# Reading an antibody interface on a cobinamide kinase/guanylyltransferase

An aspartate in a loop gives this site much of its character: in the starting design, it meets both an arginine and a histidine from the antibody. Around it lie a lysine, a proline–cysteine stretch, and helices carrying both acidic and nonpolar side chains. The target is the bifunctional adenosylcobinamide kinase/adenosylcobinamide-phosphate guanylyltransferase from Oscillospiraceae, possibly a single domain of it. Enzymes of this family act in cobalamin (vitamin B12) synthesis.

Target sequence: MTLITGPAFQGKLEYSKKHWPESIEKYFDGEDCDYALAKGADVINNYHHLIRRLLDHSIDPVTYTDELIRINPCCVVIMNDIGSGVIPIEKKDRVWREAVGRCGCLIAEHADRVIRVMCGIPTALKGELP

The binder is an antibody Fv, a heavy and a light variable domain.

Starting design: VH: QVQLVQSGAEMKKPGSSVKVSCKASGGTSKKSNSDWVRQAPGQGLEWMGGIIQTLGETKYAEKFQGRLTITADRATNTAYMELSSLRFEDTAIYYCARRHYTPNHRKRRIYWGQGTLVTVSS VL: DIVMTQSPLSLPVTPGEPASISCRSNQSLLEGVASILVNWYLQRPGQSPQVLIYFTLFRAPGVPDRFSGSGSGTDFTLKISRVEAEDVGVYYCMQLSYYIDTFGPGTKVDIK

Backbone model:
Amino acid sequence: MTLITGPAFQGKLEYSKKHWPESIEKYFDGEDCDYALAKGADVINNYHHLIRRLLDHSIDPVTYTDELIRINPCCVVIMNDIGSGVIPIEKKDRVWREAVGRCGCLIAEHADRVIRVMCGIPTALKGELP
Amino acid sequence: QVQLVQSGAEMKKPGSSVKVSCKASGGTSKKSNSDWVRQAPGQGLEWMGGIIQTLGETKYAEKFQGRLTITADRATNTAYMELSSLRFEDTAIYYCARRHYTPNHRKRRIYWGQGTLVTVSS
Amino acid sequence: DIVMTQSPLSLPVTPGEPASISCRSNQSLLEGVASILVNWYLQRPGQSPQVLIYFTLFRAPGVPDRFSGSGSGTDFTLKISRVEAEDVGVYYCMQLSYYIDTFGPGTKVDIK
Repeated sequence: MTLITGPAFQGKLEYSKKHWPESIEKYFDGEDCDYALAKGADVINNYHHLIRRLLDHSIDPVTYTDELIRINPCCVVIMNDIGSGVIPIEKKDRVWREAVGRCGCLIAEHADRVIRVMCGIPTALKGELP
Repeated sequence: QVQLVQSGAEMKKPGSSVKVSCKASGGTSKKSNSDWVRQAPGQGLEWMGGIIQTLGETKYAEKFQGRLTITADRATNTAYMELSSLRFEDTAIYYCARRHYTPNHRKRRIYWGQGTLVTVSS
Repeated sequence: DIVMTQSPLSLPVTPGEPASISCRSNQSLLEGVASILVNWYLQRPGQSPQVLIYFTLFRAPGVPDRFSGSGSGTDFTLKISRVEAEDVGVYYCMQLSYYIDTFGPGTKVDIK
């Protein structure tokens, strides 16, 4: 499993497409994908948004993430760093930030590779760059 | 190509145990999940259990819990299943299957062994 | 207990014609998950099973494009756009879940 993380708009998806040039039909977007079918994806982009949608539908994101890891250990997960800057006032947004952090840590624990992308430049936090 | 080669056919008595091996050959150091599936004569496929090597976890169908043990030896690239307290209805062909993937996520393949006939009779 | 059913259990086919096999689960929700994924396998006479479709949608390497998978929730379908003589055998769906996997009973495909 590969986790690609970093701030928004830093070229994470472009980096993924360069190194995992799979069929685009196997790239799923966390903003609008079907939850069950996404567990079979080669790449899930915007995983932090998928977590928000899971919470909105009363689906436990940690349980979902654990199942993804077990069923599809080859998946590439792309998500934003969330947890810097101003702490949200609304409880819903704080719950979301905590869930993103927990799922990110769970993926990273079981991943072969964790990559942070800044300005299109990758840094391996775990494992080796492809 | 990866090939899965299983141990040979076995004749067993009720109440005994059988251990079936499944060795992967032609492969490199790849992480894989192993599954065991059986097929009684004239019947469909029945999933028995599996091992997730990356997590070191095993899962078993409830029917086999307590009688089935699945293990793997990474040094020899060999998976094993052991079924104890054999009964007549355990007569079947036993298959191993492996899901192979690489760190670069370029290939997802499922390989099947040739099957091992286990006959349980008096 | 998860039970998978298949329809039909026996499917006589004419080469060149389309064929469709259905698979259904008695459970769509497993502890905070909205639906399941299925694999499709073909077992030709005297052979080990081979995977055709994994994760409901995706053809395995080397599987002809006449095979396609679809479905969501509890209902899943394998389609063969144009049956060939080599397609005879028993087709199984298998659900994938967090804790256990479960085969359907099989659909026997024979030439008429």

Binder residues carry the prefix H: or L:, and residues without a prefix belong to the target. Numbering simply runs along each chain as shown, not by an antibody scheme. The aspartate above is Asp42. The structures and the effects on binding described here are all calculated, not measured. Each mutant is compared with the reference, the best design so far, which at first is the starting design.

## Asp42 and the light-chain edge

If H:p.His105Leu + L:p.Tyr98Lys is made, binding is predicted to be comparable, so the reference stays. H:105, in CDR-H3, lies against Asp42 as histidine and still does as leucine. L:Tyr98, in CDR-L3, rests on Asp66 and Glu67 and has a backbone hydrogen bond to Glu67. Lysine forms a salt bridge with Asp66 instead and touches Glu67 and Arg70. Its positive charge suits the acids but not Arg70, which may leave little net gain.

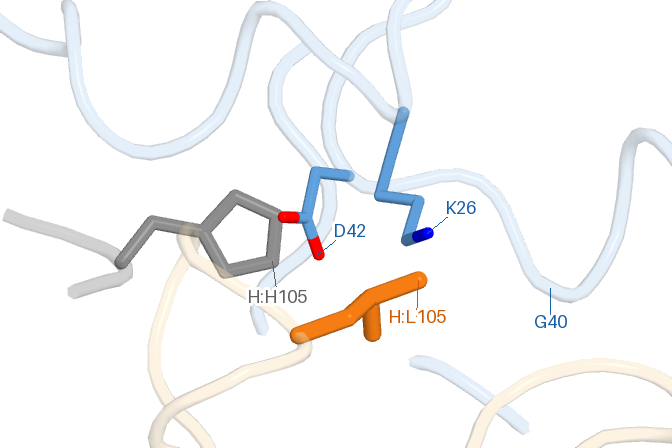
H:p.His105Leu, with the old side chain in gray, the new one in orange, and target residues Lys26, Gly40 and Asp42 in blue. Each close-up shows one of several predicted models, with close polar atoms joined by dashes; the text counts only contacts that most of the models share.

Binding is modelled for L:p.Ile36Lys + L:p.Phe58Leu, which is predicted to hurt it badly; the reference stays. L:36, in CDR-L1, only grazes Ala36 before and after. In CDR-L2, L:Phe58 covers Lys26 and Phe28, whereas leucine keeps only Lys26. L:Thr56 also loses its contact with target Leu37. A charged lysine beside nonpolar Ala36 may be costly, but the two mutations cannot be separated here.

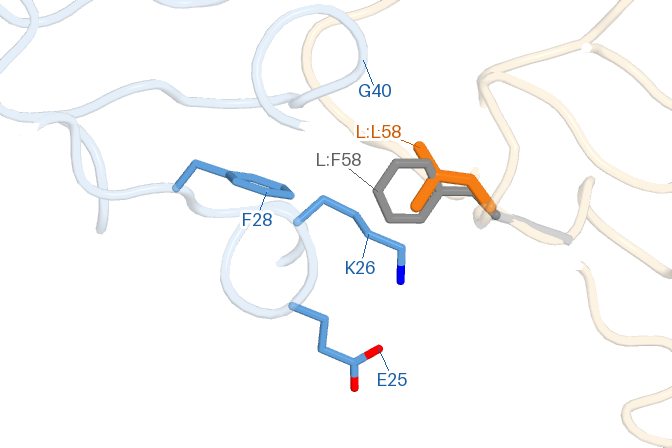
L:p.Phe58Leu beside target residues Glu25, Lys26, Phe28 and Gly40.

## The proline–cysteine loop

Within the binder, the H:p.Thr54His change is predicted to increase affinity for the target greatly, and this mutant becomes the reference. H:Thr54, in CDR-H2, has no lasting contact with the target; histidine lies against Pro73. H:Lys31 now touches Pro73 too, while H:Leu55 loses His110. The likely reason is size: histidine's larger ring can cover a proline that threonine leaves bare.

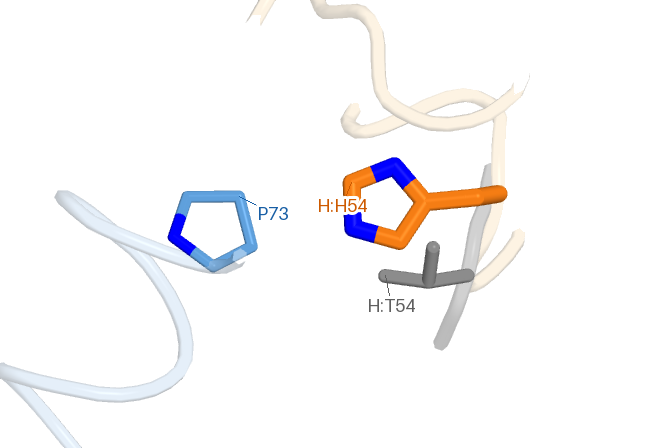
H:p.Thr54His beside target residue Pro73.

According to the prediction, H:p.Lys31Phe + L:p.Leu37Trp makes the binder much worse at holding the target, and the reference is kept. H:Lys31, in CDR-H1, touches Pro73 and Cys74 and forms a salt bridge with Asp112; phenylalanine keeps none of this. L:Leu37, in CDR-L1, sits against Ala36, Leu37 and Lys39, and tryptophan adds Ile71. The modelled binding position moves, and H:His105 loses its hydrogen bond to Asp42. An uncharged phenylalanine cannot replace the salt bridge, which may explain much of the loss, though tryptophan's share is unknown.

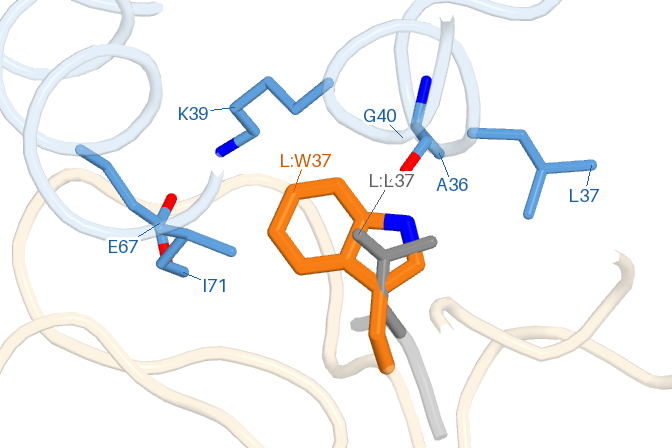
L:p.Leu37Trp beside target residues Ala36, Leu37, Lys39, Gly40, Glu67 and Ile71.

If H:p.Tyr101Ala + L:p.Phe55Ser is made, binding is predicted to be far poorer, so neither mutation is carried forward. H:Tyr101, in CDR-H3, rests on Pro73, and L:Phe55, in CDR-L2, rests on Gly40. The mutant's modelled placement is too uncertain for its new contacts to be read. Both mutations replace a large aromatic side chain with a small one, so lost contact area is a reasonable suspect.

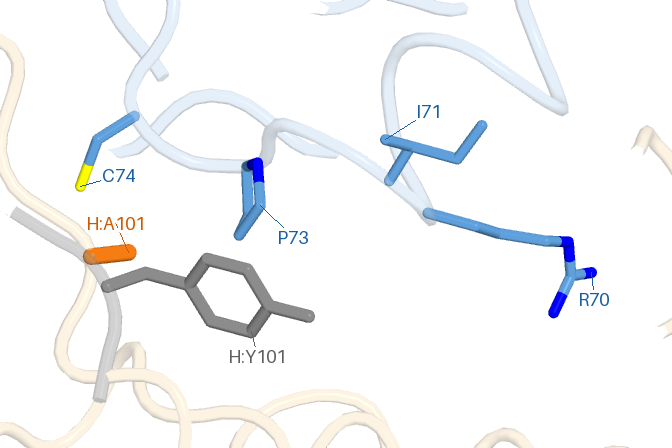
H:p.Tyr101Ala beside target residues Arg70, Ile71, Pro73 and Cys74.

## Lys26 and the neighbouring loops

Binding is modelled for H:p.Tyr101Phe + L:p.Phe58Asp, which is predicted to help it; both mutations enter the reference. H:Phe101 keeps Pro73 and adds Ile71. L:Asp58 gives up Gly40 but stays against Lys26 and forms a salt bridge with it. H:Arg108 gains hydrogen bonds to the backbones of Gly40 and Ala41, while H:Asn104 loses one to Glu22. Pairing opposite charges at Lys26 probably contributes, although the pair is not tested apart.

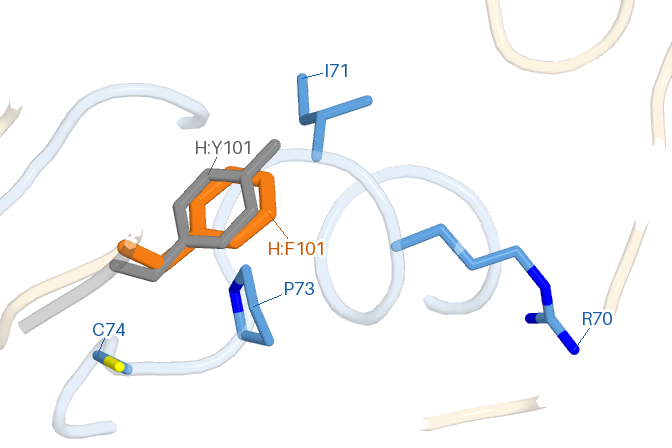
H:p.Tyr101Phe beside target residues Arg70, Ile71, Pro73 and Cys74.

Within the binder, the H:p.Lys107Asn + L:p.Tyr99Gly change is not expected to alter affinity for the target, and the reference is unchanged. H:Lys107, in CDR-H3, merely brushes Glu22, and asparagine loses even that. L:Tyr99, in CDR-L3, has no lasting contact, while glycine lightly meets Glu67. L:Phe55 picks up Ile71. With so little contact at either position beforehand, there is probably little to lose.

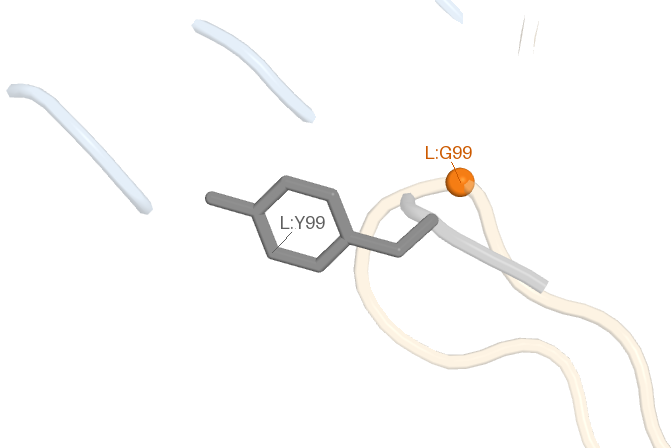
L:p.Tyr99Gly, with no target residue close enough to be drawn.

According to the prediction, H:p.Thr102Tyr + L:p.Asp58Glu makes the binder no better or worse at holding the target; the reference stays. H:102, in CDR-H3, has only a marginal contact with Cys74 as either residue. L:Glu58 preserves both the contact and the salt bridge with Lys26, though L:Thr56 loses target Leu37. Glutamate carries the same negative charge as aspartate, which plausibly explains the tie.

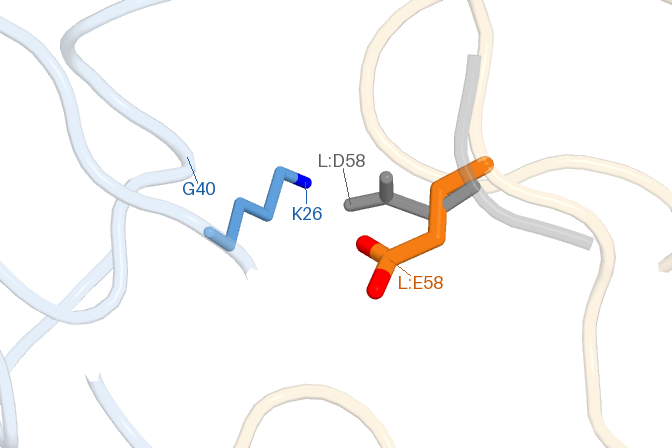
L:p.Asp58Glu beside target residues Lys26 and Gly40.

## From Asp42 across to Arg70

If H:p.Phe101Ile + H:p.His105Asp is made, binding is predicted to be far poorer, and the reference stands. H:Phe101 loses Ile71 and Pro73. H:His105 lies against Glu25, Lys26 and Asp42, with backbone and side-chain hydrogen bonds to Asp42; aspartate keeps none of these. The binding position moves, costing H:Lys31 and H:His54 their contact with Pro73 and H:Glu57 its salt bridge with Arg70. L:Asp101 pairs with Arg70 instead. A negative charge placed near Glu25 and Asp42 is likely to be repelled, but the loss of phenylalanine may matter as well.

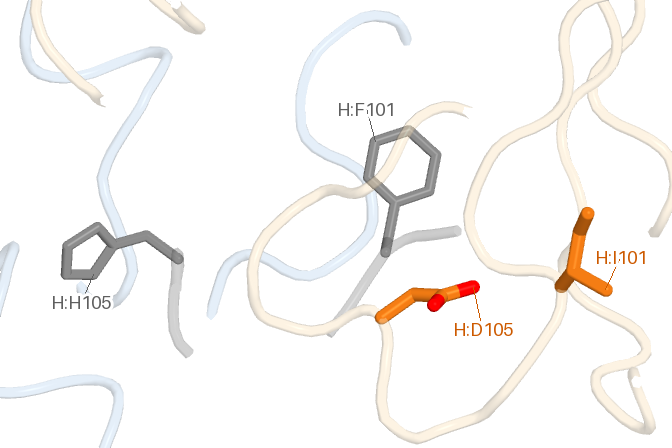
H:p.His105Asp and H:p.Phe101Ile, with no target residue close enough to be drawn.

Binding is modelled for H:p.Asn104Gly + L:p.Asp58Met, which is predicted to hurt it; the reference stays. H:Asn104, in CDR-H3, skims Glu22, Ser23, Glu25 and Asp42, whereas glycine skims only Trp20. L:Met58 still touches Lys26 but has no salt bridge. H:His105 loses Lys26 and both hydrogen bonds to Asp42. Methionine has no charge to offer Lys26, a likely part of the cost.

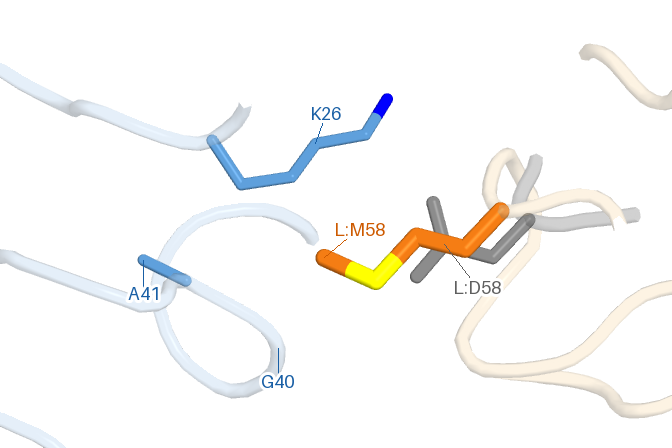
L:p.Asp58Met beside target residues Lys26, Gly40 and Ala41.

Within the binder, the H:p.Ile52Gly + L:p.Gly32Ala change is predicted to decrease affinity for the target, so the reference is retained. H:Ile52, in CDR-H2, rests on Arg70; glycine does not. L:32, in CDR-L1, loses slight contacts with Ser58, Ile59, Asp60 and Thr63. H:Lys31 and H:His54 leave Pro73, and H:Glu57 loses its salt bridge with Arg70. Glycine has no side chain to cover Arg70, which may start the damage.

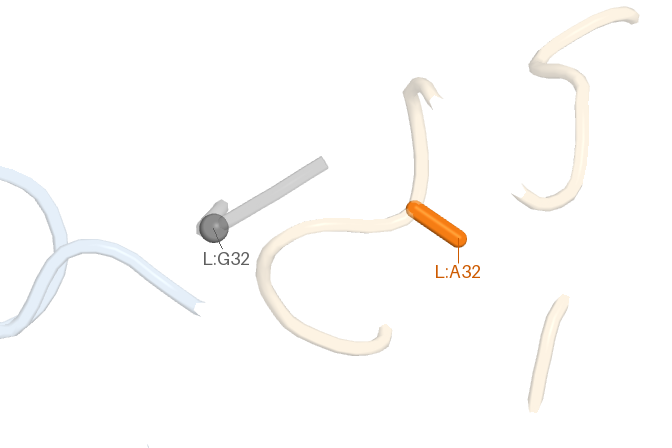
L:p.Gly32Ala, with no target residue close enough to be drawn.

According to the prediction, H:p.Pro103Arg + L:p.Tyr98Phe makes the binder no better or worse at holding the target, and the reference remains. H:Pro103, in CDR-H3, touches Cys74; arginine reaches Trp20 and Val76 instead but comes near Arg113. L:Phe98 keeps the contact and backbone hydrogen bond with Glu67. The new arginine's contacts may be offset by the like charge nearby.

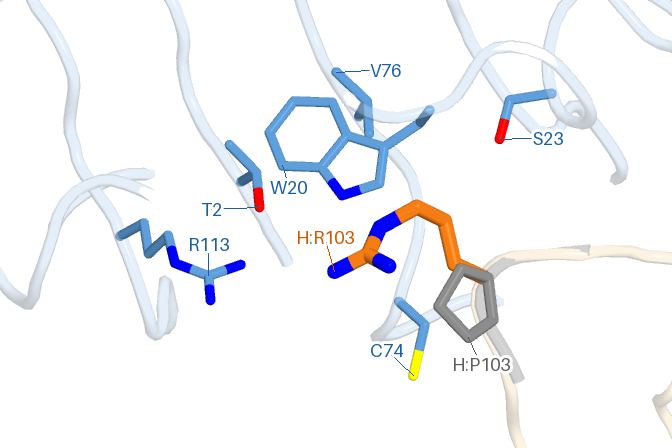
H:p.Pro103Arg beside target residues Thr2, Trp20, Ser23, Cys74, Val76 and Arg113.

If H:p.His54Ser + H:p.His105Ile is made, binding is predicted to be much poorer; the reference stays. H:Ser54 no longer meets Pro73, and H:Lys31 leaves it too. H:Ile105 still touches Lys26 and Asp42 but loses Glu25 and both hydrogen bonds to Asp42. H:Arg108 also loses its bond to the backbone of Gly40. Serine is probably too small to replace histidine at Pro73, though H:105 may share the blame.

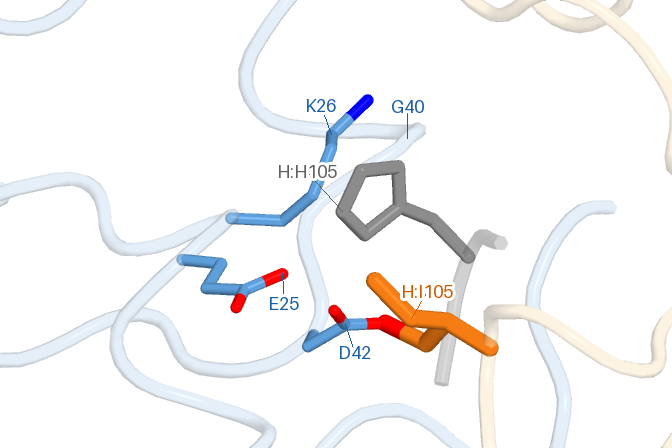
H:p.His105Ile beside target residues Glu25, Lys26, Gly40 and Asp42.

## The helix under the light chain

Binding is modelled for H:p.Lys107Val + L:p.Gly32Pro, which is predicted to hurt it, leaving the reference in place. H:Lys107 loses its faint contact with Glu22, and L:Gly32 loses those with Ser58, Ile59, Asp60 and Thr63. These small changes do not explain the result.

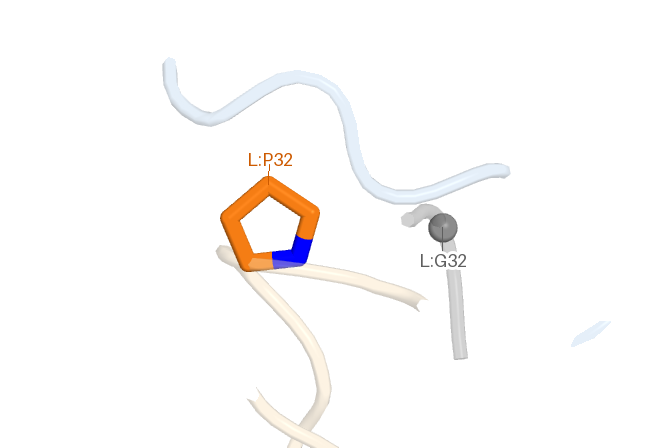
L:p.Gly32Pro, with no target residue close enough to be drawn.

Within the binder, the H:p.Arg99Trp + L:p.Leu37Tyr change is predicted to decrease affinity for the target sharply, so the reference holds. H:99, in CDR-H3, has no lasting contact as either residue. L:Leu37 covers Ala36, Leu37 and Lys39; tyrosine keeps Lys39 and adds Ile71. Losing the match between two nonpolar leucines may be costly, but H:Trp99 cannot be cleared.

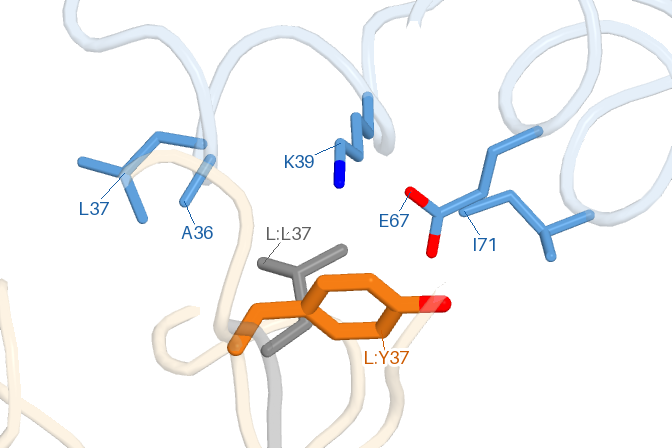
L:p.Leu37Tyr beside target residues Ala36, Leu37, Lys39, Glu67 and Ile71.

According to the prediction, L:p.Gly32Ala + L:p.Thr56Ala makes the binder no better or worse at holding the target; the reference is unchanged. L:Ala32 just reaches Ala36, and L:Ala56, in CDR-L2, keeps only a trace of threonine's contact with target Leu37. Nearby, L:Val33 and L:Ala34 gain backbone hydrogen bonds to Ala36 and Lys39, while L:Ser35 loses one to Lys39. These gains may offset the losses.

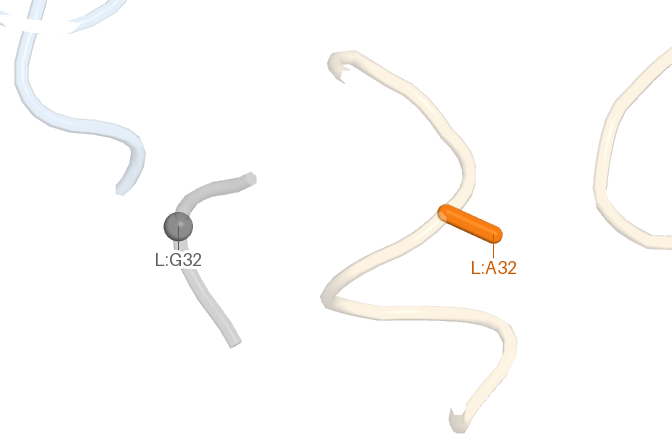
L:p.Gly32Ala, with no target residue close enough to be drawn.

If H:p.Pro103Val + L:p.Tyr98Gly is made, binding is predicted to be better, and both mutations join the reference. H:Val103 keeps Cys74 and adds Trp20, Asp42 and Val76. L:Gly98 exchanges its contacts with Glu67 for a backbone hydrogen bond to Arg70, while L:Ala34 and L:Ser35 gain backbone bonds to Glu67. H:Arg108 loses two hydrogen bonds, to Asn72 and the backbone of Ala41. Nonpolar valine suits Trp20 and Val76, a likely contribution, but glycine's part is not isolated.

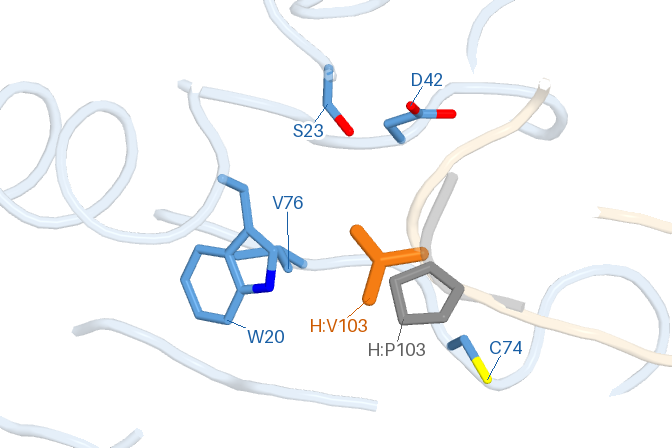
H:p.Pro103Val beside target residues Trp20, Ser23, Asp42, Cys74 and Val76.

## The assembled interface

This last mutant is the best design overall, predicted to bind far better than the start. It carries H:p.Thr54His + H:p.Tyr101Phe + H:p.Pro103Val + L:p.Phe58Asp + L:p.Tyr98Gly.

Final design: VH: QVQLVQSGAEMKKPGSSVKVSCKASGGTSKKSNSDWVRQAPGQGLEWMGGIIQHLGETKYAEKFQGRLTITADRATNTAYMELSSLRFEDTAIYYCARRHFTVNHRKRRIYWGQGTLVTVSS VL: DIVMTQSPLSLPVTPGEPASISCRSNQSLLEGVASILVNWYLQRPGQSPQVLIYFTLDRAPGVPDRFSGSGSGTDFTLKISRVEAEDVGVYYCMQLSGYIDTFGPGTKVDIK

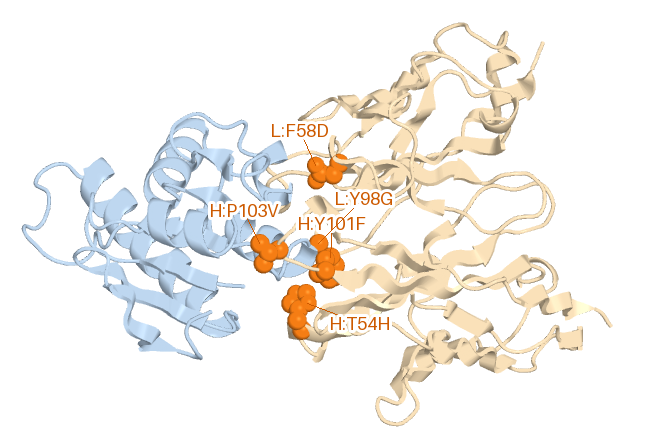
The whole final complex, with the target in pale blue, the binder in pale orange, and side chains that differ from the start as orange spheres.

## What this target wants from a binder

The predictions favor a ring against Pro73. Histidine at H:54 has the clearest support, since it was tested alone. At H:101, phenylalanine is favored, while alanine and isoleucine appear only in much poorer pairs. H:Lys31 is worth keeping for its salt bridge with Asp112, and H:Ile52 and H:Glu57 for Arg70.

Near Asp42, H:Arg108 supplies a matching positive charge. H:105 is best left as histidine: leucine was tolerated in the starting design, but aspartate and isoleucine both came with large predicted losses. Valine at H:103 suits the nonpolar surface around Trp20, Cys74 and Val76.

On the light chain, Lys26 favors an acid at L:58, either aspartate or glutamate. L:Leu37 should stay, since both larger aromatic replacements appeared in much poorer pairs, and L:Phe55 is a sensible residue to keep. L:98 accepts varied side chains, and even glycine. L:Gly32 tolerates alanine in one pair, while proline looks riskier. Above all, avoid negative charge beside Asp42, uncharged replacements where a salt bridge exists, and small residues against Pro73. Where mutations were tested together, treat these preferences as leads rather than settled rules.